The target is MliC, the membrane-bound lysozyme inhibitor of c-type lysozyme from Enterobacterales.

Target sequence: MKKMLLAVLALGLTGCVNPYNYREDQKPEALFSTSRDASDVQQCILAAWQNTPLMSAILQQKTGMYYSVLASGDNVDVYSDNGRTLIKFYSLRGSLDITNGKEKRISGIKSCL

Starting binder sequence: SDFLLKSFLRIFRSMSAREQLRVLEILARIYREIKKNAPPGDKVAERIKEFIERAVEEGMYILYHEQ

Folding the sequences together gives this model.
């Protein structure tokens, strides 16, 4: 019982965030395309956002066809479609964006196209 | 510094998502007011702005990923 309670507590603490709900719940803030390979674009964006992290942890993830970079409500999906790489950027910043964070995230993406 | 931010975030995590959003909106408004009105070189204003920047960024993570 105590070990099961601790396991449930640990799962609860680690499972508070679902990085995939943004695709269903949000409209993309910006869209891009490039001829570069999707995994190369993801790595480029990861490095660009790590250089300007905006006090956020910058995480990478692979979910099915999506090469993603995740940063505290700023999320980008990179995937291949018919020989092109498509990029969808999502952001929850809205009126809370006091540091031009959306613009900085987008600049990082554009540097990788 | 880190103590004040950690104390703020501890209290912030105890709030509902609605309260959390309202606190962040208030902080964002205070930040914009200071940026608009503080004289150049005001070190106290810069410290307050730095705190708000950290609080809003980490608060957004909590609001959108831990709720």
């Amino acid at each position: 019982m105590k070990k099961m309670l601790l396991a449930v507590l640990a799962l609860g603490l680690t499972g508070c965030v679902n990085p995939y709900n943004y695709r269903e719940d949000q409209k993309p803030e910006a869209l891009f395309s490039t001829s570069r390979d999707a995994s190369d674009v993801q790595q480029c964006i990861l490095a660009a956002w790590q250089n300007t992290p905006l006090m956020s942890a910058i995480l990478q993830q692979k979910t099915g066809m999506y090469y993603s970079v995740l940063a505290s409500g700023d999320n980008v999906d990179v995937y291949s479609d018919n020989g092109r790489t498509l990029i969808k950027f999502y952001s929850l910043r809205g009126s809370l964006d006091i540091t031009n964070g959306k613009e900085k995230r987008i600049s990082g993406i554009k540097s990788c196209l | 510094s880190d103590f004040l931010l950690k104390s703020f975030l501890r209290i912030f995590r105890s709030m509902s998502a609605r309260e959390q959003l309202r606190v962040l909106e208030i902080l964002a408004r205070i930040y914009r007011e200071i940026k608009k009105n503080a004289p150049p070189g005001d070190k106290v204003a810069e410290r307050i702005k730095e705190f708000i920047e950290r609080a809003v960024e980490e608060g957004m993570y909590i609001l959108y990923h831990e709720q």

Every structure and binding outcome described here is a computational prediction, and none has been measured.

The first candidate is R54E, whose affinity for the target is estimated to be close to that of the parent sequence, the best design so far. On the binder's third helix, both arginine and glutamate rest against the target's M55. The indifference to charge reversal suggests that this contact uses the aliphatic stem that the two side chains share. R54 is retained.

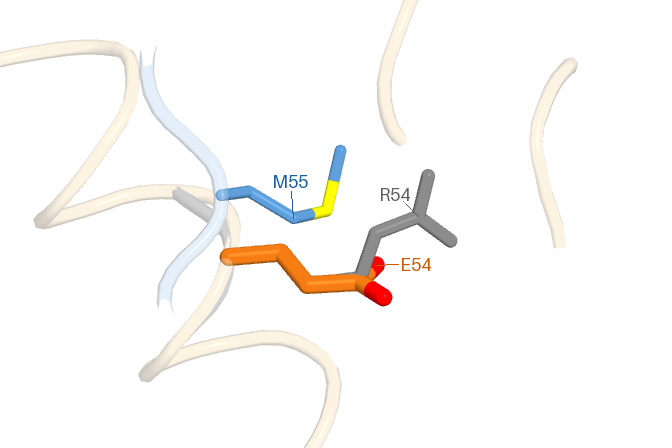
R54E beside the target's M55, with the old binder overlaid on the new pose, the old side chain in gray, the new one in orange and target residues in blue. Dashes in these pictures mark polar contacts in a single prediction; the discussion ignores those that don't recur across predictions.

L24V is predicted to be a large loss for binding. In the parent, L24 on the second helix makes a hydrophobic contact with the target's L96, whereas the valine candidate cannot be placed reliably on the target. Valine is also nonpolar, but it is shorter and branches nearer the backbone, so the site probably depends on leucine's reach and shape. The leucine stays.

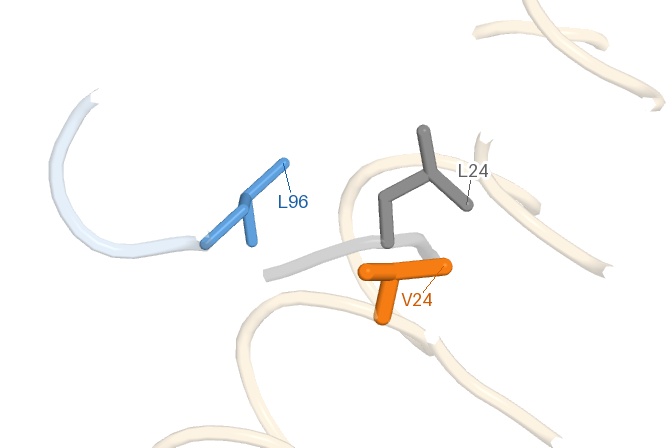
L24V and the target's L96.

Should S14G/R54Q/E58I/H65M be made, recognition of the target is expected to improve. E58 has no persistent partner, but I58 lies against the target's M55, a natural pairing of nonpolar side chains. Q54 maintains the contact with that same methionine, M65 takes over from histidine against the target's S72, and position 14 on the first helix remains out of steady contact. The added hydrophobic contact is a plausible source of the gain, although no replacement is tested alone. This candidate becomes the parent sequence.

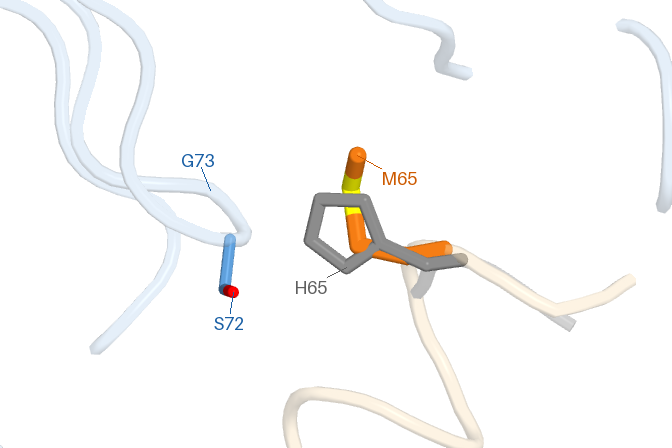
H65M near the target's S72 and G73, with the old binder overlaid on the new pose.

The L24I/E53L/Q54K/E57I mutant should, by prediction, bind far less avidly than the parent sequence. The parent's E57 forms a salt bridge with the target's R93 and a hydrogen bond with its T99, and an isoleucine side chain can supply neither. The binder residues facing the target's L96, T99 and M55 change as well. No dependable complex emerges, the blame cannot be divided, and the candidate is dropped.

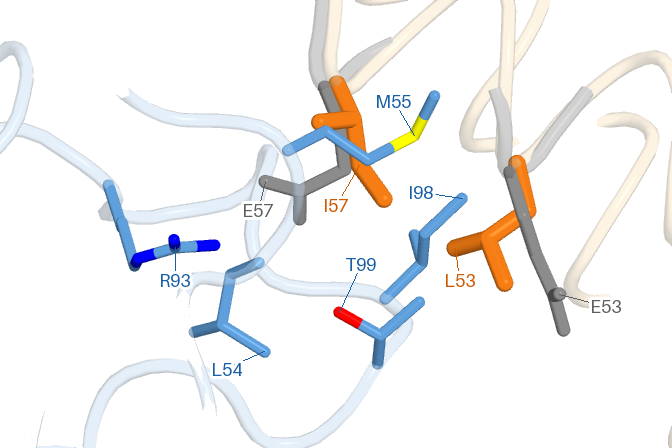
E57I and E53L, overlaid on the earlier design's pose, with the target's L54, M55, R93, I98 and T99.

For the F12L variant, the computed strength of binding grows. Position 12 is on the first helix, and neither residue there touches the target steadily. The new contact appears elsewhere, between the binder's V56 and the target's L96. A smaller side chain may let the helices settle differently, but the contacts do not establish a mechanism. F12L joins the parent sequence.

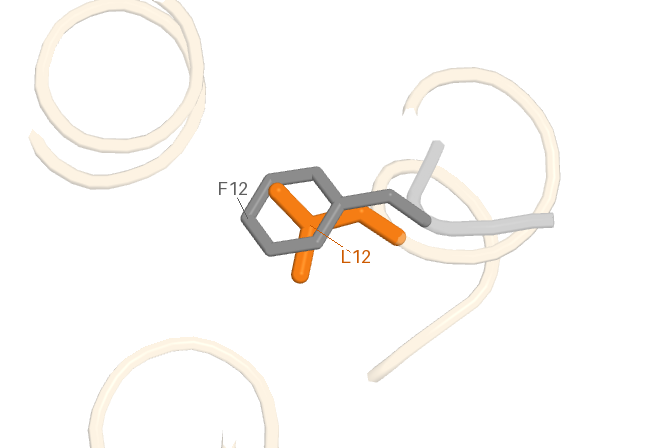
F12L, with no target residue near enough to be drawn.

The A28E variant's affinity is estimated to be much lower than that of the parent sequence. A28, on the second helix, just grazes the target's S95, L96 and I98, and with glutamate the model finds no convincing arrangement. A slight contact need not mean spare room: alanine probably permits a close approach that a larger side chain obstructs, here with the added cost of a charge beside nonpolar residues. A28 is kept.

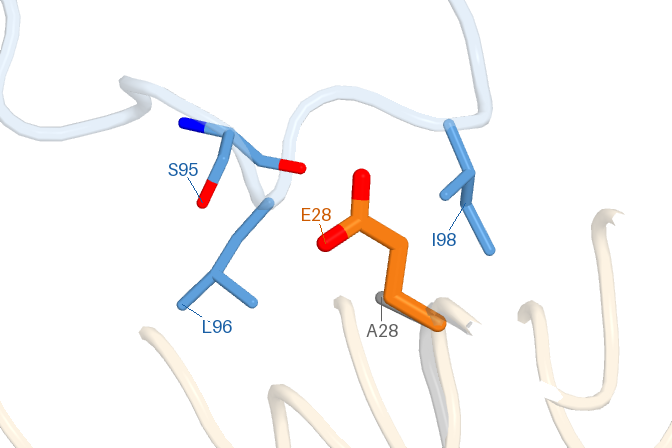
A28E with the target's S95, L96 and I98.

V56T is a predicted loss for binding. Threonine has nearly the shape of valine and still meets the target's L96 and I98, but it presents a hydroxyl where valine offers a methyl, a likely penalty against these hydrocarbon side chains. The binder's neighboring E57 also loses the target's L54 and comes near the like charge of its D97. The parent sequence is unchanged.

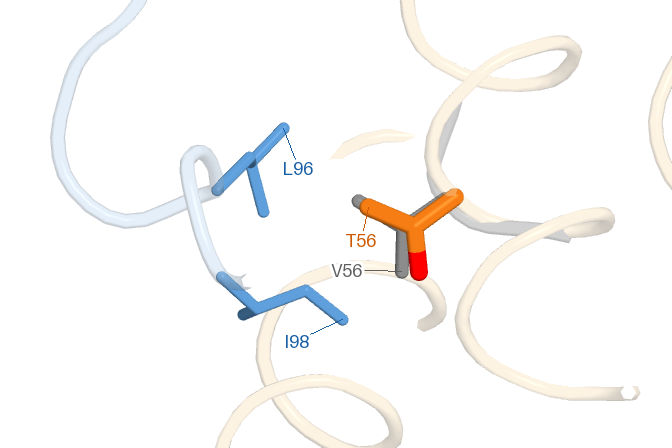
V56T with the target's L96 and I98.

Should I52K/E53Y/E57K/Y61F be made, modelled recognition deteriorates sharply, and no reliable binding mode remains. E57K puts a positive charge where the parent forms its salt bridge with the target's R93, which makes repulsion a reasonable suspect. However, K52 also brings charge to a position that skirts the target's I98, Y53 adds bulk by its T99, and F61 removes a hydroxyl near its S72. These effects cannot be separated, and none of the replacements is kept.

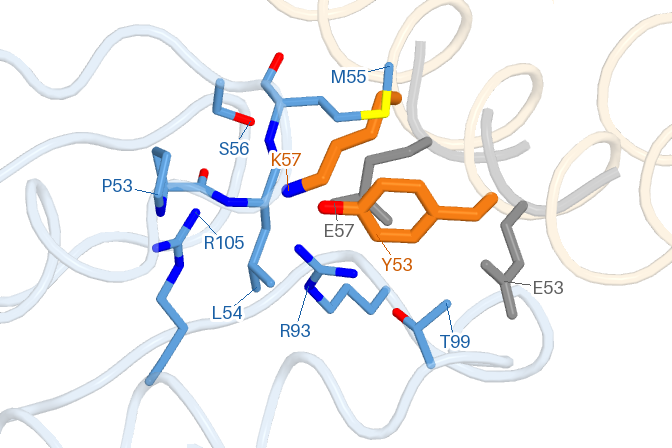
E57K and E53Y, overlaid on the earlier design's pose, with target residues including M55, R93 and T99.

The A17R/Q54K/M60I/M65H mutant is expected to bind less avidly than the parent sequence. R17 gains a hydrogen bond to the backbone of the target's G15. H65 gains one to the backbone of the target's G73 while touching its P19 and S72, and K54 still meets its M55. Against this, I60 reaches only the target's L96, where methionine also lies along R93. That loss may outweigh the new hydrogen bonds, which must compete with water, though the combination leaves the cause open. The parent stands.

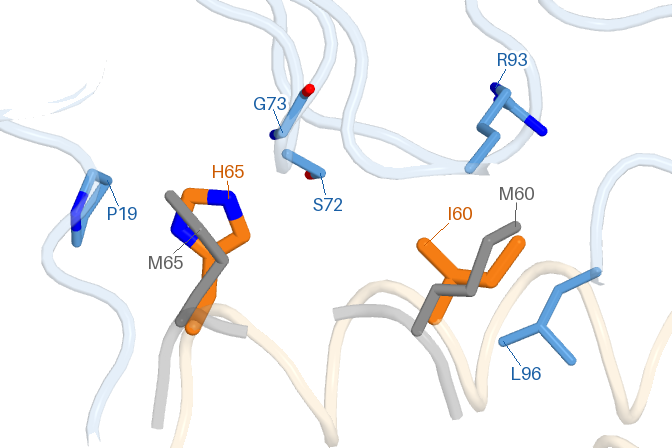
M65H and M60I with the target's P19, S72, G73, R93 and L96.

For the L24N/E57K/I58L/L63F variant, the predicted strength of binding shrinks greatly, and its position on the target is uncertain. Asparagine replaces a hydrophobic partner of the target's L96 with a polar amide, and lysine again reverses the charge facing its R93. Either could be costly. The reshaped side chain at 58, by the target's M55, and the larger one at 63, at the margin of its L96, cannot be judged separately. The candidate is set aside.

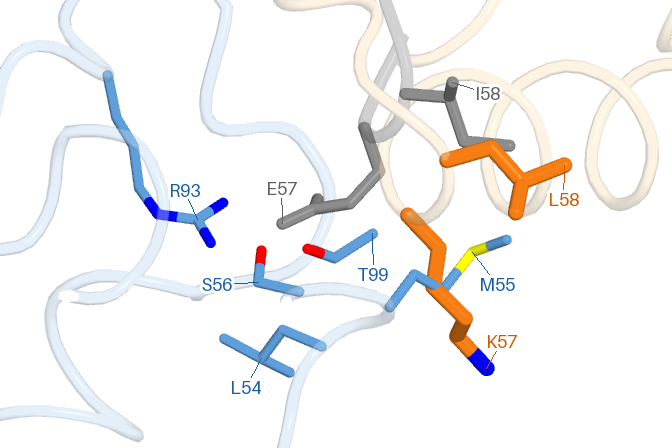
E57K and I58L, overlaid on the earlier design's pose, with the target's L54, M55, S56, R93 and T99.

The A28W/E53L/M60W/Y64V variant's affinity is estimated to be far below that of the parent sequence. Tryptophans replace the small A28 and the flexible M60, both near the target's L96, so crowding is a likely reason that no credible complex is found. The candidate also alters the partner of the target's T99 and gives up Y64, which lies against the target's L92 and hydrogen-bonds to its backbone. Nothing is carried forward.

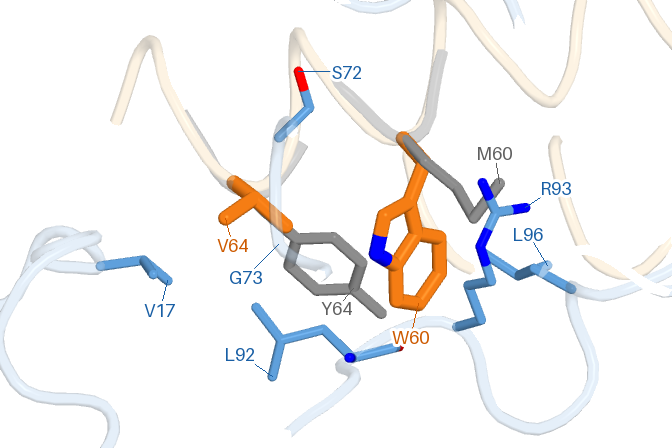
M60W and Y64V, overlaid on the earlier design's pose, with target residues including L92, R93 and L96.

E25M/V56M/L63Y/Q67L is computed to be a major loss for binding. M25 and Y63 turn glancing contacts with the target's L96 into fuller ones, and M56 still meets its L96 and I98, but the binder shifts. Its R32 loses a hydrogen bond to the backbone of the target's S95, M65 leaves the target's S72, and L67 lacks glutamine's contact with the target's C16. The binder's E57 also approaches the negative D97 of the target. Extra bulk around L96 may force this displacement, which new contacts from the binder's Y61 to the target's G73 and D74 apparently do not offset. The parent is retained.

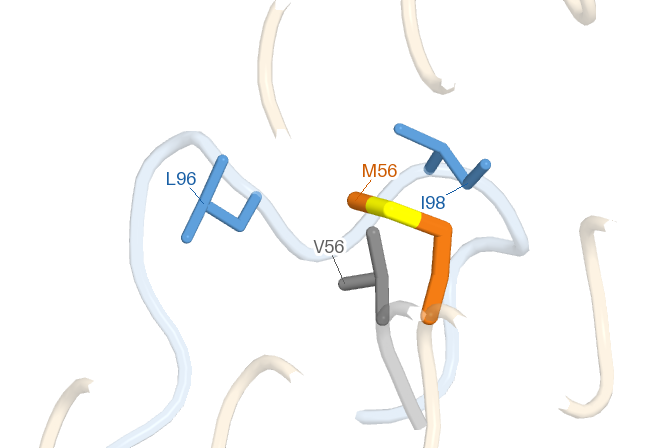
V56M with the target's L96 and I98.

Should Y61T be made, recognition is predicted to improve. Tyrosine on the third helix merely rests against the target's S72, whereas threonine keeps the contact and adds a hydrogen bond. Its hydroxyl, held close to the helix, seems better placed for this serine than one at the far end of a ring. The gain comes despite the binder's E57 losing touch with the target's L54, which suggests that contact is dispensable. Y61T enters the parent sequence.

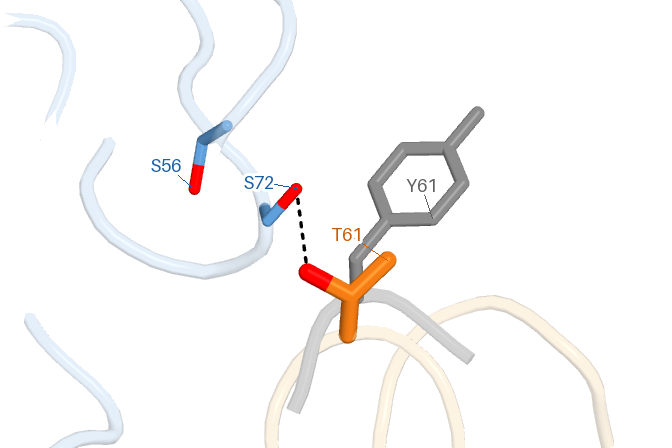
Y61T with the target's S56 and S72.

The L24H mutant should bind much less avidly than the parent sequence, according to the model. Histidine still touches the target's L96, but the binder's E25 and V56 no longer do, and its R32 loses the hydrogen bond to the target's S95 backbone. A flat, polar ring appears unable to seat L96 as leucine does. Together with the valine result, this points to a need for both shape and hydrophobicity, and L24 stays.

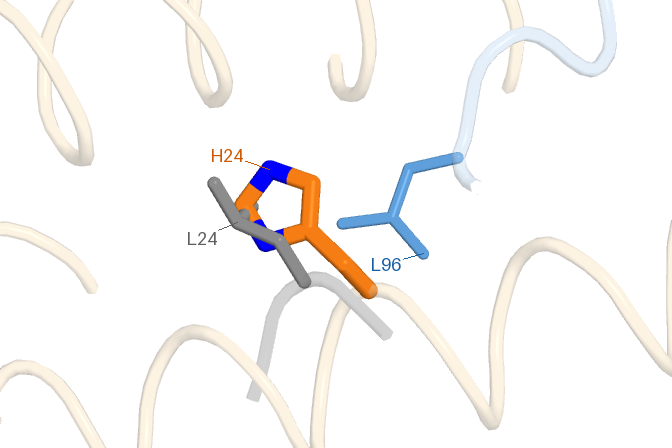
L24H and the target's L96.

For the V56L variant, the modelled strength of binding falls steeply. Leucine keeps the target's I98 but loses its L96. The binder's E25 also parts from L96, M60 from the target's R93, and T61 no longer hydrogen-bonds to the target's S72. Threonine at 56 preserves shape but adds polarity, while leucine preserves hydrophobicity but changes shape. Since both fare worse, the site seems to need a compact, nonpolar side chain. Valine is kept.

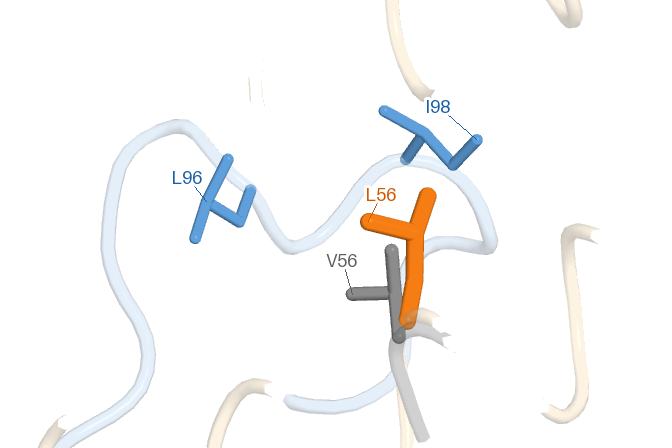
V56L with the target's L96 and I98.

The E25Y/Q54L/M60V/Y64D variant's affinity is estimated to be much lower than that of the parent sequence, with no trustworthy placement on the target. Valine is probably too short to span the target's R93 and L96 as M60 does, and aspartate offers its L92 a small charged group in place of an aromatic ring. The partners of the target's L96 and M55 at positions 25 and 54 also change, so no single cause can be assigned. The candidate is discarded.

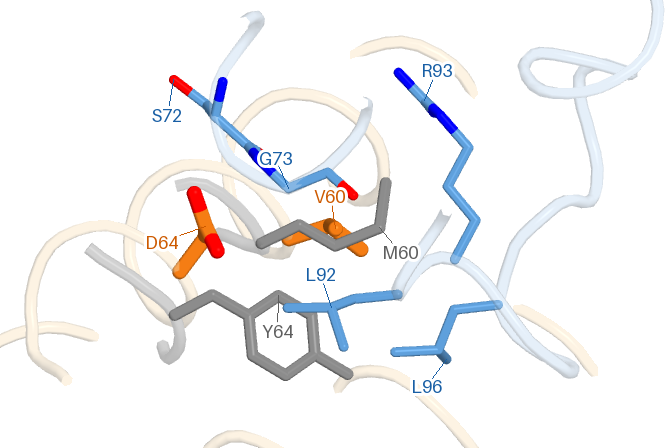
Y64D and M60V, overlaid on the earlier design's pose, with the target's S72, G73, L92, R93 and L96.

Y64R is predicted to be a large loss for binding. Like tyrosine, arginine lies against the target's L92 and hydrogen-bonds to its backbone, so the local contacts do not explain the result. Farther away, the binder's E25 loses the target's L96, and T61 loses its hydrogen bond to the target's S72. The rigid, uncharged ring may hold the third helix in a way that a flexible, charged chain cannot. Y64 remains.

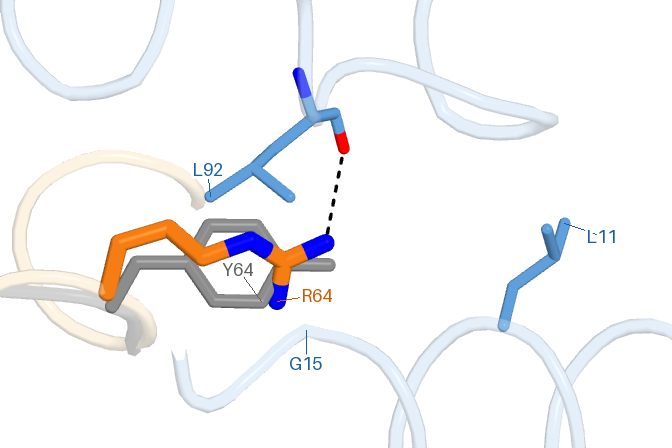
Y64R near the target's L11, G15 and L92, with the old binder overlaid on the new pose.

Should K49L/M60L/T61F/M65H be made, recognition is expected to deteriorate markedly. F61 has no hydroxyl for the target's S72 and only brushes it. L60, like isoleucine before it, keeps the target's L96 but loses its R93. H65 still meets the target's S72, and position 49 has no steady partner with either residue. The losses at 60 and 61 are the likeliest causes, though neither is isolated, and the parent is kept.

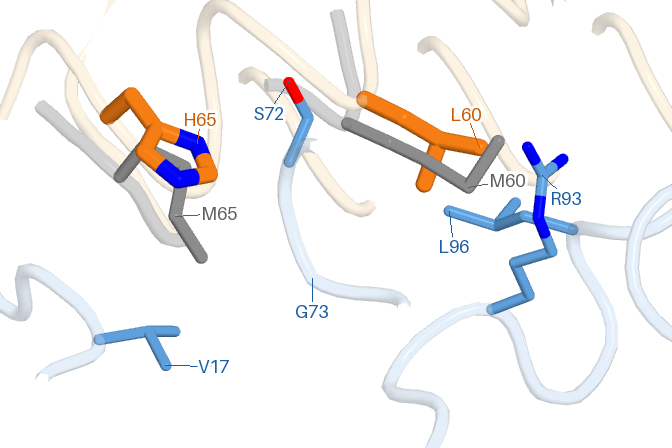
M65H and M60L with the target's V17, S72, G73, R93 and L96.

The best design overall is therefore the Y61T candidate, which carries F12L/S14G/R54Q/E58I/Y61T/H65M relative to the start. It has a confidently modelled interface and is predicted to bind far better than the starting binder.

Final binder sequence: SDFLLKSFLRILRGMSAREQLRVLEILARIYREIKKNAPPGDKVAERIKEFIEQAVEIGMTILYMEQ

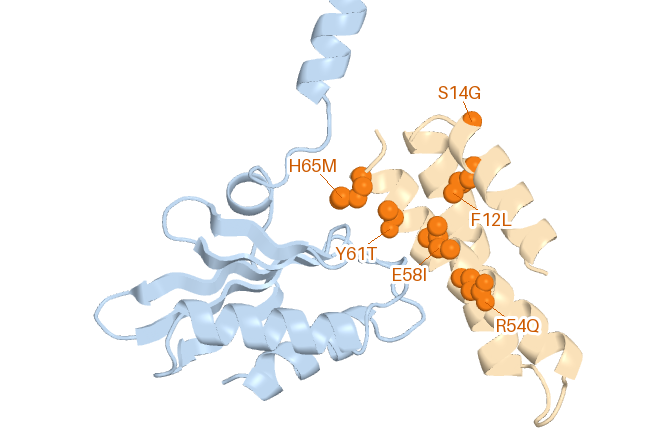
The final complex, with the target in pale blue, the binder in pale orange and side chains that differ from the start as orange spheres.

The predictions favor a binder whose second and third helices fit closely around the target's L96 and I98, which lie in a loop. The binder's L24, V56 and M60 meet L96, with E25 alongside, while V56 and Y31 meet I98. Shape appears to matter as much as hydrophobicity: leucine is preferred at 24, valine at 56 and a small alanine at 28. Methionine at 60 also reaches the target's R93, although the evidence for it comes only from combined replacements.

Around this center, the modelled interface relies on well-placed polar groups. The binder's R32 hydrogen-bonds to the target's S95 backbone, and E57 pairs with the target's R93 and T99, with E53 also touching T99. Every candidate lacking E57 fares badly, though each has other changes. A short hydroxyl side chain at 61 suits the target's S72, which the binder's M65 also touches, and tyrosine at 64 suits the target's L92. Beside the target's M55, position 54 tolerates either charge, and isoleucine at 58 adds a nonpolar contact. Away from the interface, leucine is favored over phenylalanine at 12.

The predictions argue against polarity or altered shape at 24 and 56, bulk or charge at 28, arginine at 64, and probably positive charge facing the target's R93. They also warn against judging a replacement by its own contacts alone, since a side chain can keep its partner while contacts elsewhere in the interface are lost.